# Worked Problems: An Antibody on a Greasy Patch Ringed with Charge

The target is a DUF5659 domain-containing protein from bacteria. The site poses a mixed chemical problem. Target residues I22, A25, I26, P27, L28 and L78 offer a greasy surface, which favors nonpolar side chains. Around it stand charged groups, acidic E24, E44 and D74 and basic K7 and R67, which reward a partner of opposite charge and penalize a poor match. A binder has to satisfy both kinds of surface at once.

The binder is an antibody Fv, a heavy-chain and a light-chain variable domain. Residues are numbered sequentially along each chain. Structures and binding verdicts alike are computed, not measured.

Target sequence: MHTQPNKITFPTDNFQLACYLISEAIPLHSVDKANPRRVVFVFEESEQRKALTQKFLAYKALVEPHRFFSAQKDLKQLIYQNR

Starting design: VH: EVQLVESGGGLIQPGGSLRLSCSASEFTLSSYAMTWVRQAPGKGLEWVSIIFPNGNTNYADSVKGRFSISRDDSRNTLYLQMNSLRAEDTAVYYCARDVYSPSSGYFNYYMDIWGQGTMVTVSS VL: QSALTQPPSASGSPGQSVTISCTGTRSDIGNFNYVSWYQQHPGKAPKLIISENSKRPSGVPARFSGSKSGNRASLTVSGLQTEDEADYYCSSFLFPLFIGVFGTGTKVTVL

A model of the two together, with the target as the first chain:
């Protein structure tokens, strides 16, 4: 059978939240660039993704500075490749 | 000396389960990302799974849903729980310490310390 | 299939140089910025010989060097010695999927 497993995802257009999730190694499923003025980052859903998002929204997120900077650089590189 | 030692390999029938262990000496395992890599007889290296210091995990598509990586910080030991084993899972399984290095500001990981491996054979 | 492709073999006489390529196929969901190289002798565990494209860990002979330009990384063994006969794998961590990949592997034979 060619049925793919259903993937539950979490979309966000919040670049800072996306960087935070990436800095904590939450896998990015895809980037939706259909609207070039509003890029949507689609993460795989998990309990860890939910918990991290709660910390971010509560202003309680802590980051390792080098990982957060790397997340920003890598995500920008991905956004601007091959449009 | 800094060392990783795998154990728990053996012969198992298809559909069976097996748990691999990897004991770390002279470093705190939870301070590093830890990775399982496998090598089928006569074949190349295949990345299997990683656990990060914060406890997040990821898996190769070929094992996702069947394998589970974990660690016990009090025993300084990494585990790989392998369920629903198939013949194609036959391989030597290595654990490795994966080092984060943010040179130039991009994500980078490399495996600086490897165990000697434990053989898993899945056969009738 | 593999995100990193290597030639299956390479050979040289003692004292010659051998260069192994590692070519990345960029996907729309992955970045390939850094490469590490591993040496594996028959029956042994892999050993890190190059990290971060070109850095040599302590204890790795200076005759091993690495470089990367664009989607192509290279490992060069200058002054080839008989103990350099082994399999060599490049590896990278694919961002943003957060998975590692290995190259297809290259068997180096010393003639």
């Amino acid at each position: 059978m060619h049925t793919q497993p259903n993937k539950i995802t979490f979309p966000t257009d919040n670049f800072q939240l996306a960087c935070y999730l990436i800095s904590e190694a939450i896998p990015l499923h895809s980037v939706d660039k259909a609207n070039p003025r509003r890029v949507v980052f689609v993460f795989e859903e998990s309990e860890q993704r939910k918990a991290l998002t709660q910390k971010f929204l509560a202003y309680k997120a802590l980051v390792e500075p080098h990982r957060f900077f790397s997340a920003q650089k890598d995500l920008k590189q991905l956004i601007y490749q091959n449009r | 000396e800094v060392q990783l030692v795998e154990s728990g390999g053996g012969l198992i029938q298809p559909g069976g389960s097996l748990r691999l262990s990897c004991s770390a000496s002279e470093f705190t395992l939870s301070s590093y990302a830890m990775t399982w890599v496998r090598q089928a007889p006569g074949k190349g290296l295949e990345w299997v799974s990683i656990i990060f210091p914060n406890g997040n995990t990821n898996y190769a598509d070929s094992v996702k849903g069947r394998f589970s990586i974990s660690r016990d910080d009090s025993r300084n030991t990494l585990y790989l729980q392998m369920n629903s084993l198939r013949a194609e899972d036959t391989a030597v399984y290595y654990c490795a310490r994966d080092v984060y290095s943010p040179s130039s500001g991009y994500f980078n990981y490399y495996m600086d310390i490897w165990g000697q491996g434990t053989m898993v054979t899945v056969s009738s | 299939q593999s995100a990193l492709t290597q030639p299956p073999s390479a050979s040289g006489s003692p004292g010659q140089s051998v260069t192994i390529s590692c070519t990345g196929t960029r996907s729309d969901i992955g970045n390939f910025n850094y490469v590490s190289w591993y040496q594996q002798h028959p029956g042994k565990a892999p050993k890190l010989i190059i990290s971060e494209n070109s850095k040599r860990p302590s204890g790795v002979p200076a005759r091993f060097s690495g470089s990367k330009s664009g989607n192509r990384a290279s490992l060069t063994v200058s002054g080839l010695q008989t103990e350099d006969e082994a399999d060599y794998y490049c590896s990278s961590f694919l961002f943003p999927l957060f998975i590692g990949v290995f190259g297809t592997g290259t068997k180096v034979t010393v003639l």

In the starting design, heavy-chain CDR-H2 sits by target E24, A25 and P27, heavy-chain CDR-H3 runs along R67, S70 and D74, and light-chain CDR-L3 covers I22, L28 and L78. Each problem changes the parent, meaning the leading design at that point.

## 1. Heavy-chain N58F

Q: The parent is the starting design. Heavy-chain N58, in CDR-H2, rests against target P27. The change N58F replaces a small polar side chain with a large aromatic one. Keep or toss, binding-wise?

A: Toss; binding is predicted to worsen. The model gives no reliable placement for F58, so its new contacts can't be read. A plausible reason is size: phenylalanine may be too bulky beside P27. The starting design stays the parent.

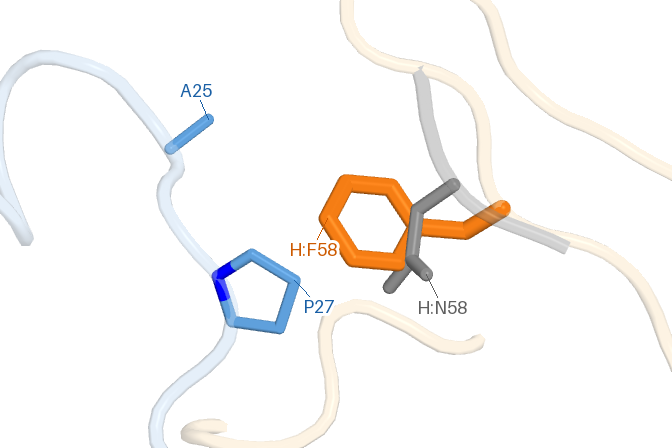
Close-up of heavy-chain N58F, old side chain gray and new one orange, with target residues A25 and P27 in blue. Here and below, any dashes link polar atoms that lie close in one sampled model; only those that persist from model to model count as bonds in the text.

## 2. Light-chain R26Y

Q: Light-chain R26, in CDR-L1, makes no lasting contact with the target in the parent. The change R26Y trades a positive charge for an aromatic ring with a hydroxyl. Would this variant be a stronger or a weaker candidate for binding the target?

A: Weaker, it seems, by prediction. The position of Y26 is uncertain, and since R26 was not touching the target, the contacts don't explain the drop. The parent is unchanged.

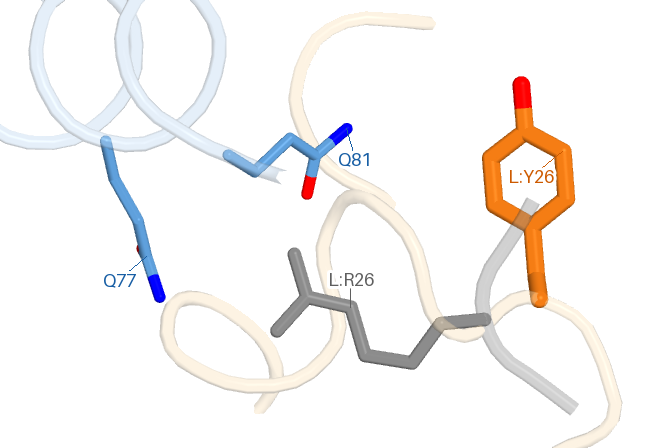
Close-up of light-chain R26Y, the variant laid onto the earlier design's pose, with target residues Q77 and Q81.

## 3. Heavy-chain Y100E

Q: Heavy-chain Y100, in CDR-H3, lies against target R67 in the parent. The change Y100E swaps an aromatic ring for a negative charge. Is that bad news for binding?

A: No, good news: predicted binding rises. E100 forms a salt bridge with target R67, and opposite charge is the likely reason it suits this spot. The whole pose also shifts, so other contacts move. Heavy-chain T57 gains a hydrogen bond to target Q48, and heavy-chain Y106 leaves K73 for H66 and R67. Heavy-chain P102 loses H66, and the backbone of heavy-chain G105 loses its hydrogen bond to S70. Y100E is carried forward in the new parent.

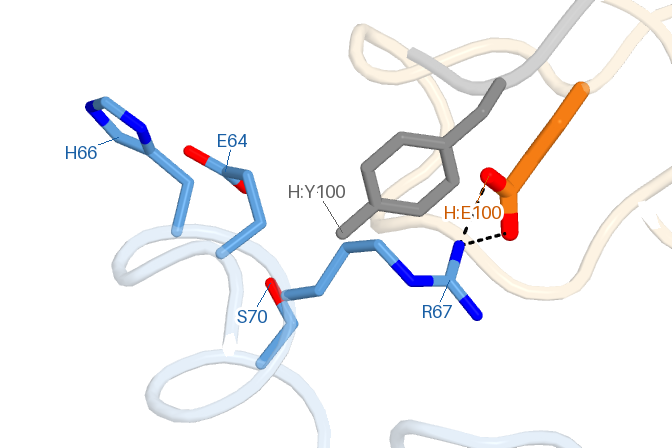
Close-up of heavy-chain Y100E with target residues E64, H66, R67 and S70.

## 4. Heavy-chain E100Y + S103G, light-chain P96L

Q: This design undoes the last change with E100Y, giving up the salt bridge to target R67. It adds S103G, at a CDR-H3 position without a steady target contact, and light-chain P96L. In the parent, light-chain P96, in CDR-L3, touches target L28 and L78 and pairs backbone to backbone with L28. Keep or toss the set?

A: Toss; binding is predicted to worsen by a large margin. None of the new side chains is placed with confidence. Losing the negative charge facing R67 probably hurts, but the three changes came together and their shares can't be separated. The parent keeps E100, S103 and P96.

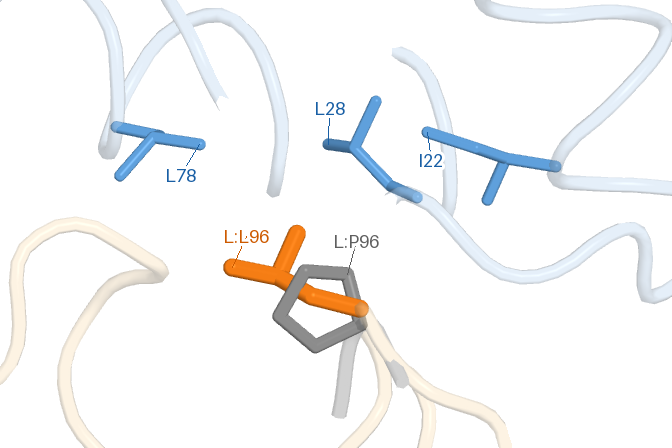
Close-up of light-chain P96L with target residues I22, L28 and L78.

## 5. Light-chain P96F

Q: Here light-chain P96, which touches target L28 and L78, changes alone. P96F puts a large aromatic ring in place of compact proline. Would the variant be a stronger or a weaker candidate?

A: Weaker, it seems, by prediction. Yet F96 keeps the backbone pairing with target L28 and the contacts with L28 and L78, and adds I22, D74 and L75. More touching does not bring better predicted binding here. The added bulk may carry a cost that the contacts do not show. P96 stays in the parent.

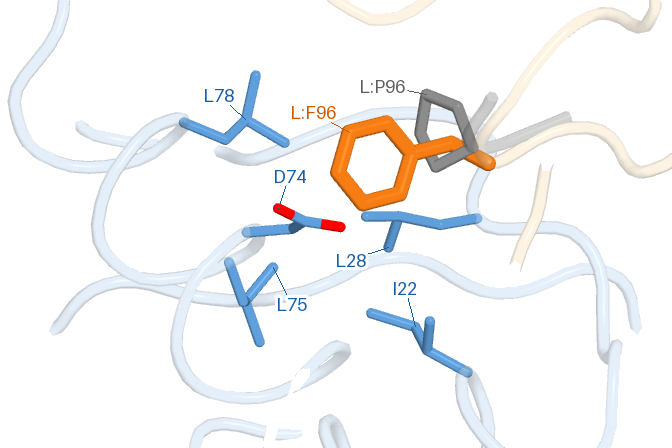
Close-up of light-chain P96F with target residues I22, L28, D74, L75 and L78.

## 6. Light-chain P96W

Q: The same light-chain position, with the same proline contacts to target L28 and L78, now receives the largest side chain of all in P96W. Is this bad news for binding?

A: Yes, predicted binding suffers, and heavily. The model does not settle W96 in a trustworthy position, so no new contacts can be named. Size is again the likely problem, in line with the other bulkier residues tried here. The parent stands.

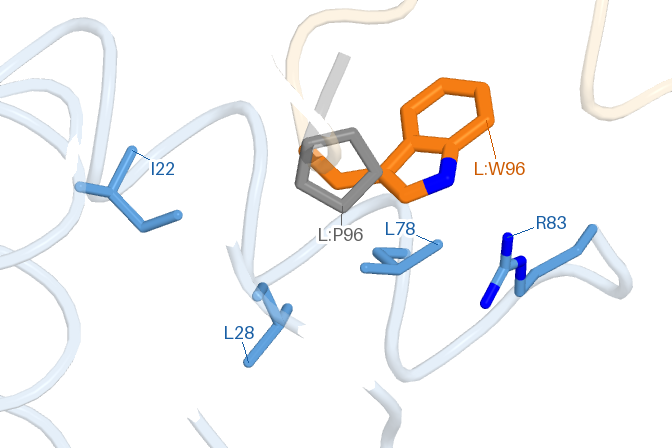
Close-up of light-chain P96W with target residues I22, L28, L78 and R83.

## 7. Heavy-chain F52T

Q: Heavy-chain F52, in CDR-H2, presses its ring against target A25. F52T leaves a much smaller, partly polar side chain. Keep or toss?

A: Toss; binding is predicted to worsen greatly. T52 has no dependable placement. The likely reason is the lost aromatic surface, since threonine offers much less nonpolar area to A25. F52 remains in the parent.

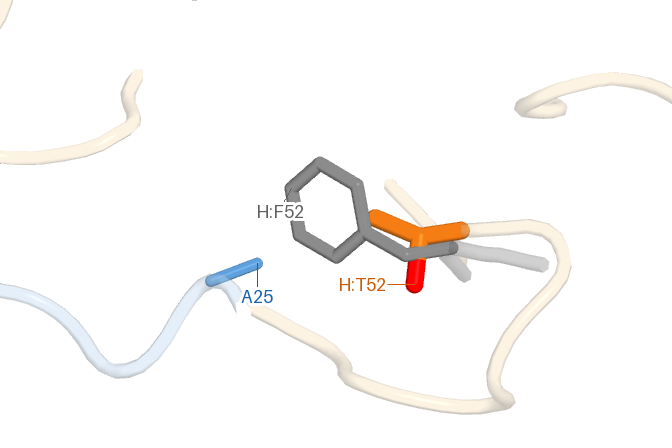
Close-up of heavy-chain F52T with target residue A25.

## 8. Heavy-chain N58E + G105H + F107L

Q: In the parent, heavy-chain N58 only grazes target P27 and E44, and G105 has no steady contact. Heavy-chain F107, in CDR-H3, touches I22, S23, R67, S70 and A71. The changes are N58E, G105H and F107L. Would this variant be a stronger or a weaker candidate?

A: Much weaker, it seems, by prediction. All three new side chains are poorly resolved. One possible cost is the negative E58 arriving near target E44, which is also negative. The changes came together, so none can be singled out, and none is kept.

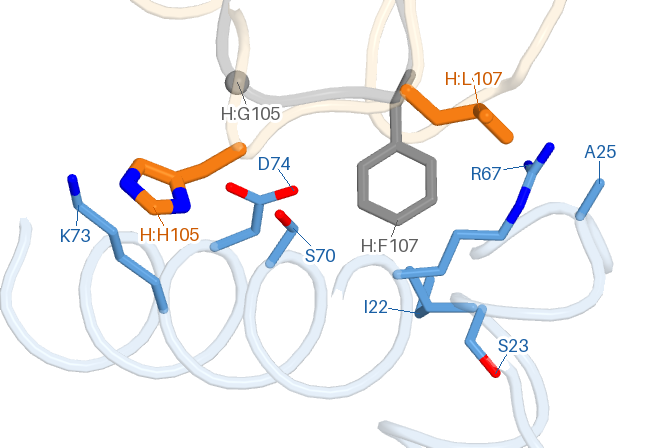
Close-up of heavy-chain F107L and G105H with target residues I22, S23, A25, R67, S70, K73 and D74.

## 9. Heavy-chain G55Y + N58L, light-chain F32Y

Q: Heavy-chain G55 has no steady target contact, and N58 still just grazes P27 and E44. Light-chain F32, in CDR-L1, lies on target Q77 and L78. The changes are G55Y, N58L and F32Y. Is the set bad news for binding?

A: Yes, predicted binding suffers badly. The model leaves all three replacements without a clear position. G55Y is the most drastic step in size, so crowding is a fair guess, but the set can't be untangled. The parent is unchanged.

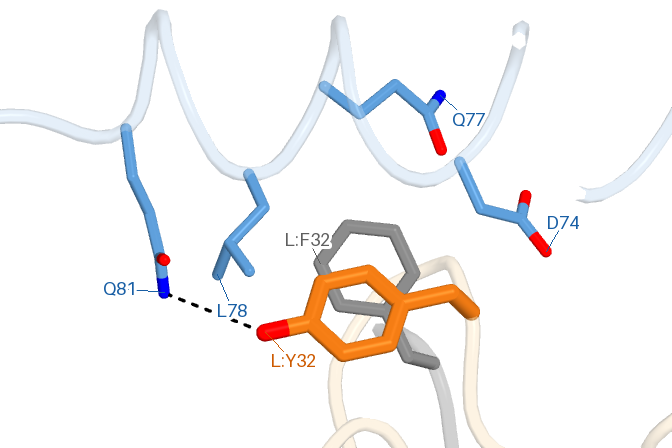
Close-up of light-chain F32Y with target residues D74, Q77, L78 and Q81.

## 10. Heavy-chain Y106P + F107R, light-chain F95Y

Q: Heavy-chain Y106 touches target H66, R67 and S70, and its neighbor F107 covers I22, S23, R67, S70 and A71. Light-chain F95, in CDR-L3, sits on I22 and D74. The changes are Y106P, F107R and F95Y. Keep or toss?

A: Keep; binding is predicted to improve. P106 loses steady contact with the target. The R107 side chain hydrogen-bonds to the backbone of I22 and S23 and lies against R67, despite the like charge. Y95 keeps I22 and D74 and adds a hydrogen bond to D74, while light-chain P96 now also reaches I22. The new polar contacts may outweigh the lost aromatic ones, though no single change earns the credit. All three join Y100E in the new parent.

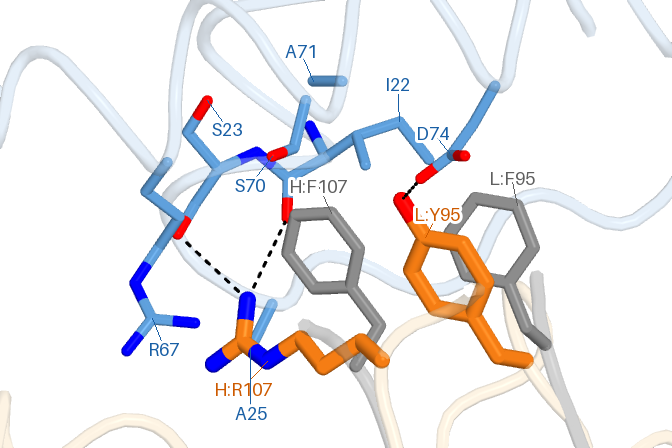
Close-up of heavy-chain F107R and light-chain F95Y with target residues I22, S23, A25, R67, S70, A71 and D74.

## 11. Light-chain R26K + N31T + F98Y

Q: Light-chain R26 and N31, both in CDR-L1, have no steady target contact in the parent. Light-chain F98, in CDR-L3, rests on I22, A25 and I26. The changes are R26K, N31T and F98Y. Would the variant be a stronger or a weaker candidate?

A: Far weaker, it seems, by prediction. K26 and T31 still have no steady contact. Y98 keeps A25 and I26 but exchanges its packing on I22 for a hydrogen bond to the I22 backbone. A polar hydroxyl may suit this greasy pocket poorly, but the contacts alone don't account for so large a fall. The parent stays.

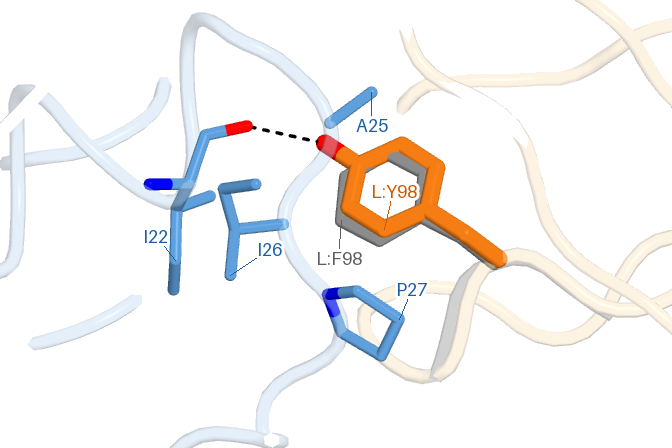
Close-up of light-chain F98Y with target residues I22, A25, I26 and P27.

## 12. Heavy-chain S104T

Q: Heavy-chain S104, in CDR-H3, makes only a faint contact with target K73. S104T adds one methyl group. Is it bad news for binding?

A: Yes, predicted binding suffers. T104 has no steady target contact, but so faint a loss hardly explains the result. The extra size may disturb the loop. S104 stays.

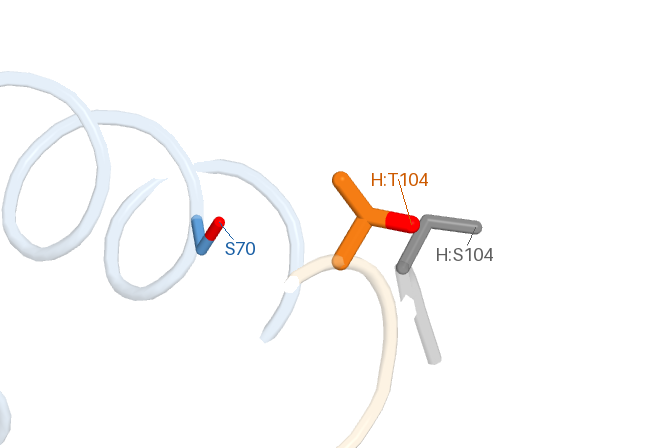
Close-up of heavy-chain S104T with target residue S70.

## 13. Heavy-chain S104V + R107F, light-chain F98Y

Q: The parent has heavy-chain S104 near K73, heavy-chain R107 bonded to the backbone of I22 and S23, and light-chain F98 on I22, A25 and I26. The changes are S104V, R107F and F98Y. Keep or toss?

A: Toss; binding is predicted to worsen by a wide margin. No new side chain can be placed reliably. R107F gives up the polar link to the target backbone, a likely cost, but the blame can't be divided. The parent holds.

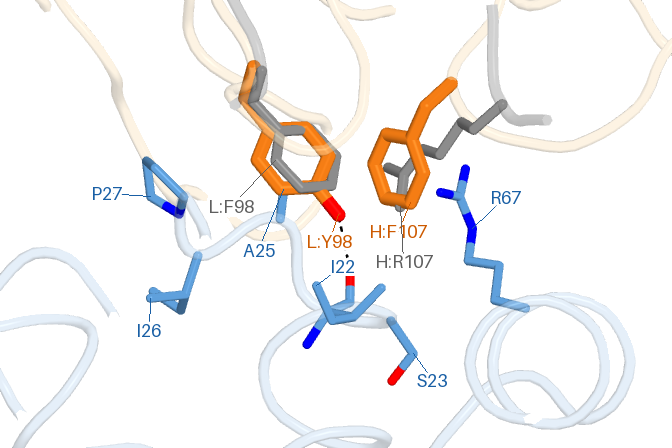
Close-up of heavy-chain R107F and light-chain F98Y with target residues I22, S23, A25, I26, P27 and R67.

## 14. Heavy-chain F52M + G55Y + R107D

Q: Heavy-chain F52 covers target A25, G55 lightly meets Q48, and R107 bonds to the backbone of I22 and S23 beside R67. The changes are F52M, G55Y and R107D. Would this be a stronger or a weaker candidate?

A: Much weaker, it seems, by prediction. The three replacements lack a settled pose. D107 brings the charge opposite to R67, yet the set still fails to help; its shorter side chain may not reach as arginine does. The effects remain mixed together, and the parent is kept.

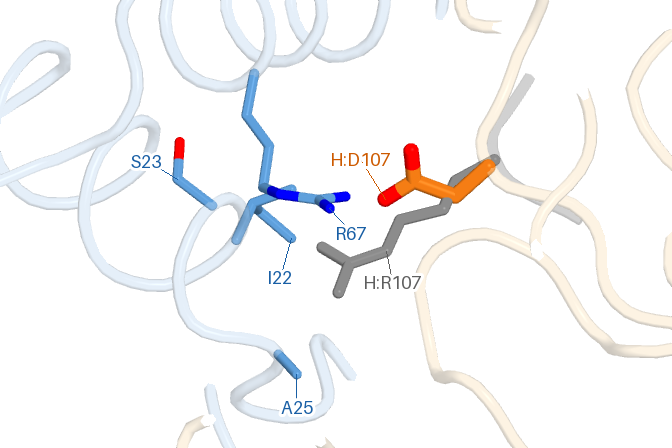
Close-up of heavy-chain R107D, the variant laid onto the earlier design's pose, with target residues I22, S23, A25 and R67.

## 15. Heavy-chain S104M

Q: Heavy-chain S104, with its faint touch on K73, changes alone to a long, flexible, nonpolar residue in S104M. Is that bad news?

A: Yes, predicted binding suffers greatly. M104 finds no steady target contact. Elsewhere light-chain F32 gains D74, Q77 and L78, while light-chain I29 loses H29. These contacts don't explain the fall; the larger side chain may simply fit the loop badly. S104 remains.

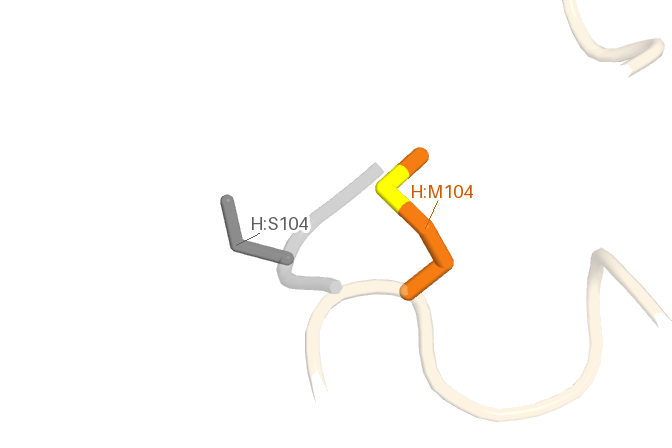
Close-up of heavy-chain S104M, the old binder laid onto the new pose, with no target residue close enough to be drawn.

## 16. Heavy-chain N56I

Q: Heavy-chain N56, in CDR-H2, hydrogen-bonds to the backbone of target E24 and rests on Q48. N56I gives up that polar side chain for a branched nonpolar one. Keep or toss?

A: Keep; binding is predicted to improve. I56 loses the hydrogen bond but retains Q48 and gains A25 and I26. A nonpolar side chain probably suits these greasy neighbors better. The change enters the parent.

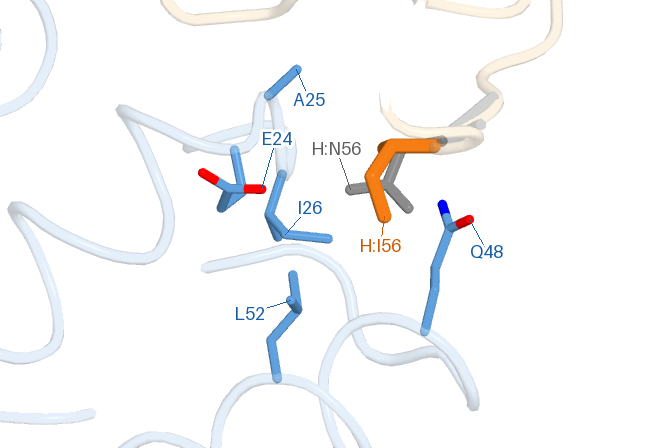
Close-up of heavy-chain N56I with target residues E24, A25, I26, Q48 and L52.

## The final design

The overall best is the design from problem 16. It carries heavy-chain Y100E, Y106P, F107R and N56I with light-chain F95Y, and its predicted binding is far better than that of the starting design.

Final design: VH: EVQLVESGGGLIQPGGSLRLSCSASEFTLSSYAMTWVRQAPGKGLEWVSIIFPNGITNYADSVKGRFSISRDDSRNTLYLQMNSLRAEDTAVYYCARDVESPSSGPRNYYMDIWGQGTMVTVSS VL: QSALTQPPSASGSPGQSVTISCTGTRSDIGNFNYVSWYQQHPGKAPKLIISENSKRPSGVPARFSGSKSGNRASLTVSGLQTEDEADYYCSSFLYPLFIGVFGTGTKVTVL

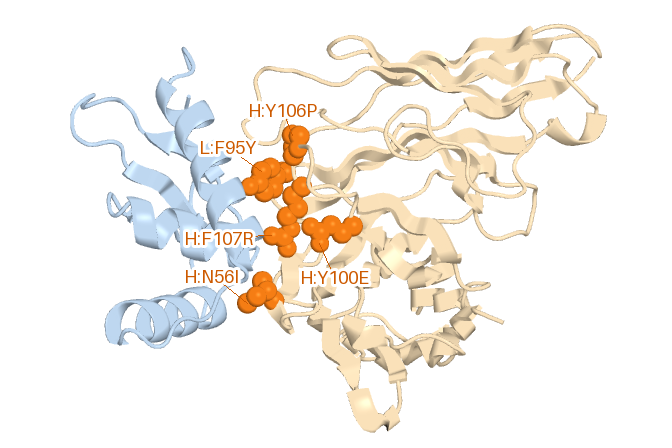
The whole final complex, target pale blue and binder pale orange, with side chains that differ from the start as orange spheres.

## What this target wants from a binder

The predictions favor a nonpolar CDR-H2 face over target A25 and I26. Heavy-chain position 56 does well with isoleucine, and position 52 wants its aromatic ring, since threonine alone is costly. Position 58 is best left as asparagine: phenylalanine alone hurts, and glutamate and leucine appear only in losing sets.

Facing target R67, heavy-chain position 100 favors a negative charge. Position 107 favors arginine in the current setting, but that lesson is less certain because every change there came with others. Position 104 wants small serine; threonine and methionine each lose alone.

On the light chain, position 96 wants compact proline against L28 and L78. Phenylalanine and tryptophan lose there even though the neighborhood is greasy. Tyrosine at 95 can meet both I22 and D74, though its own contribution is not isolated. Phenylalanine at 98 looks worth keeping, with the same caution, as tyrosine there was tried only in losing sets.

What to avoid, then, is bulk where the fit is already close, and the assumption that more contact means better binding.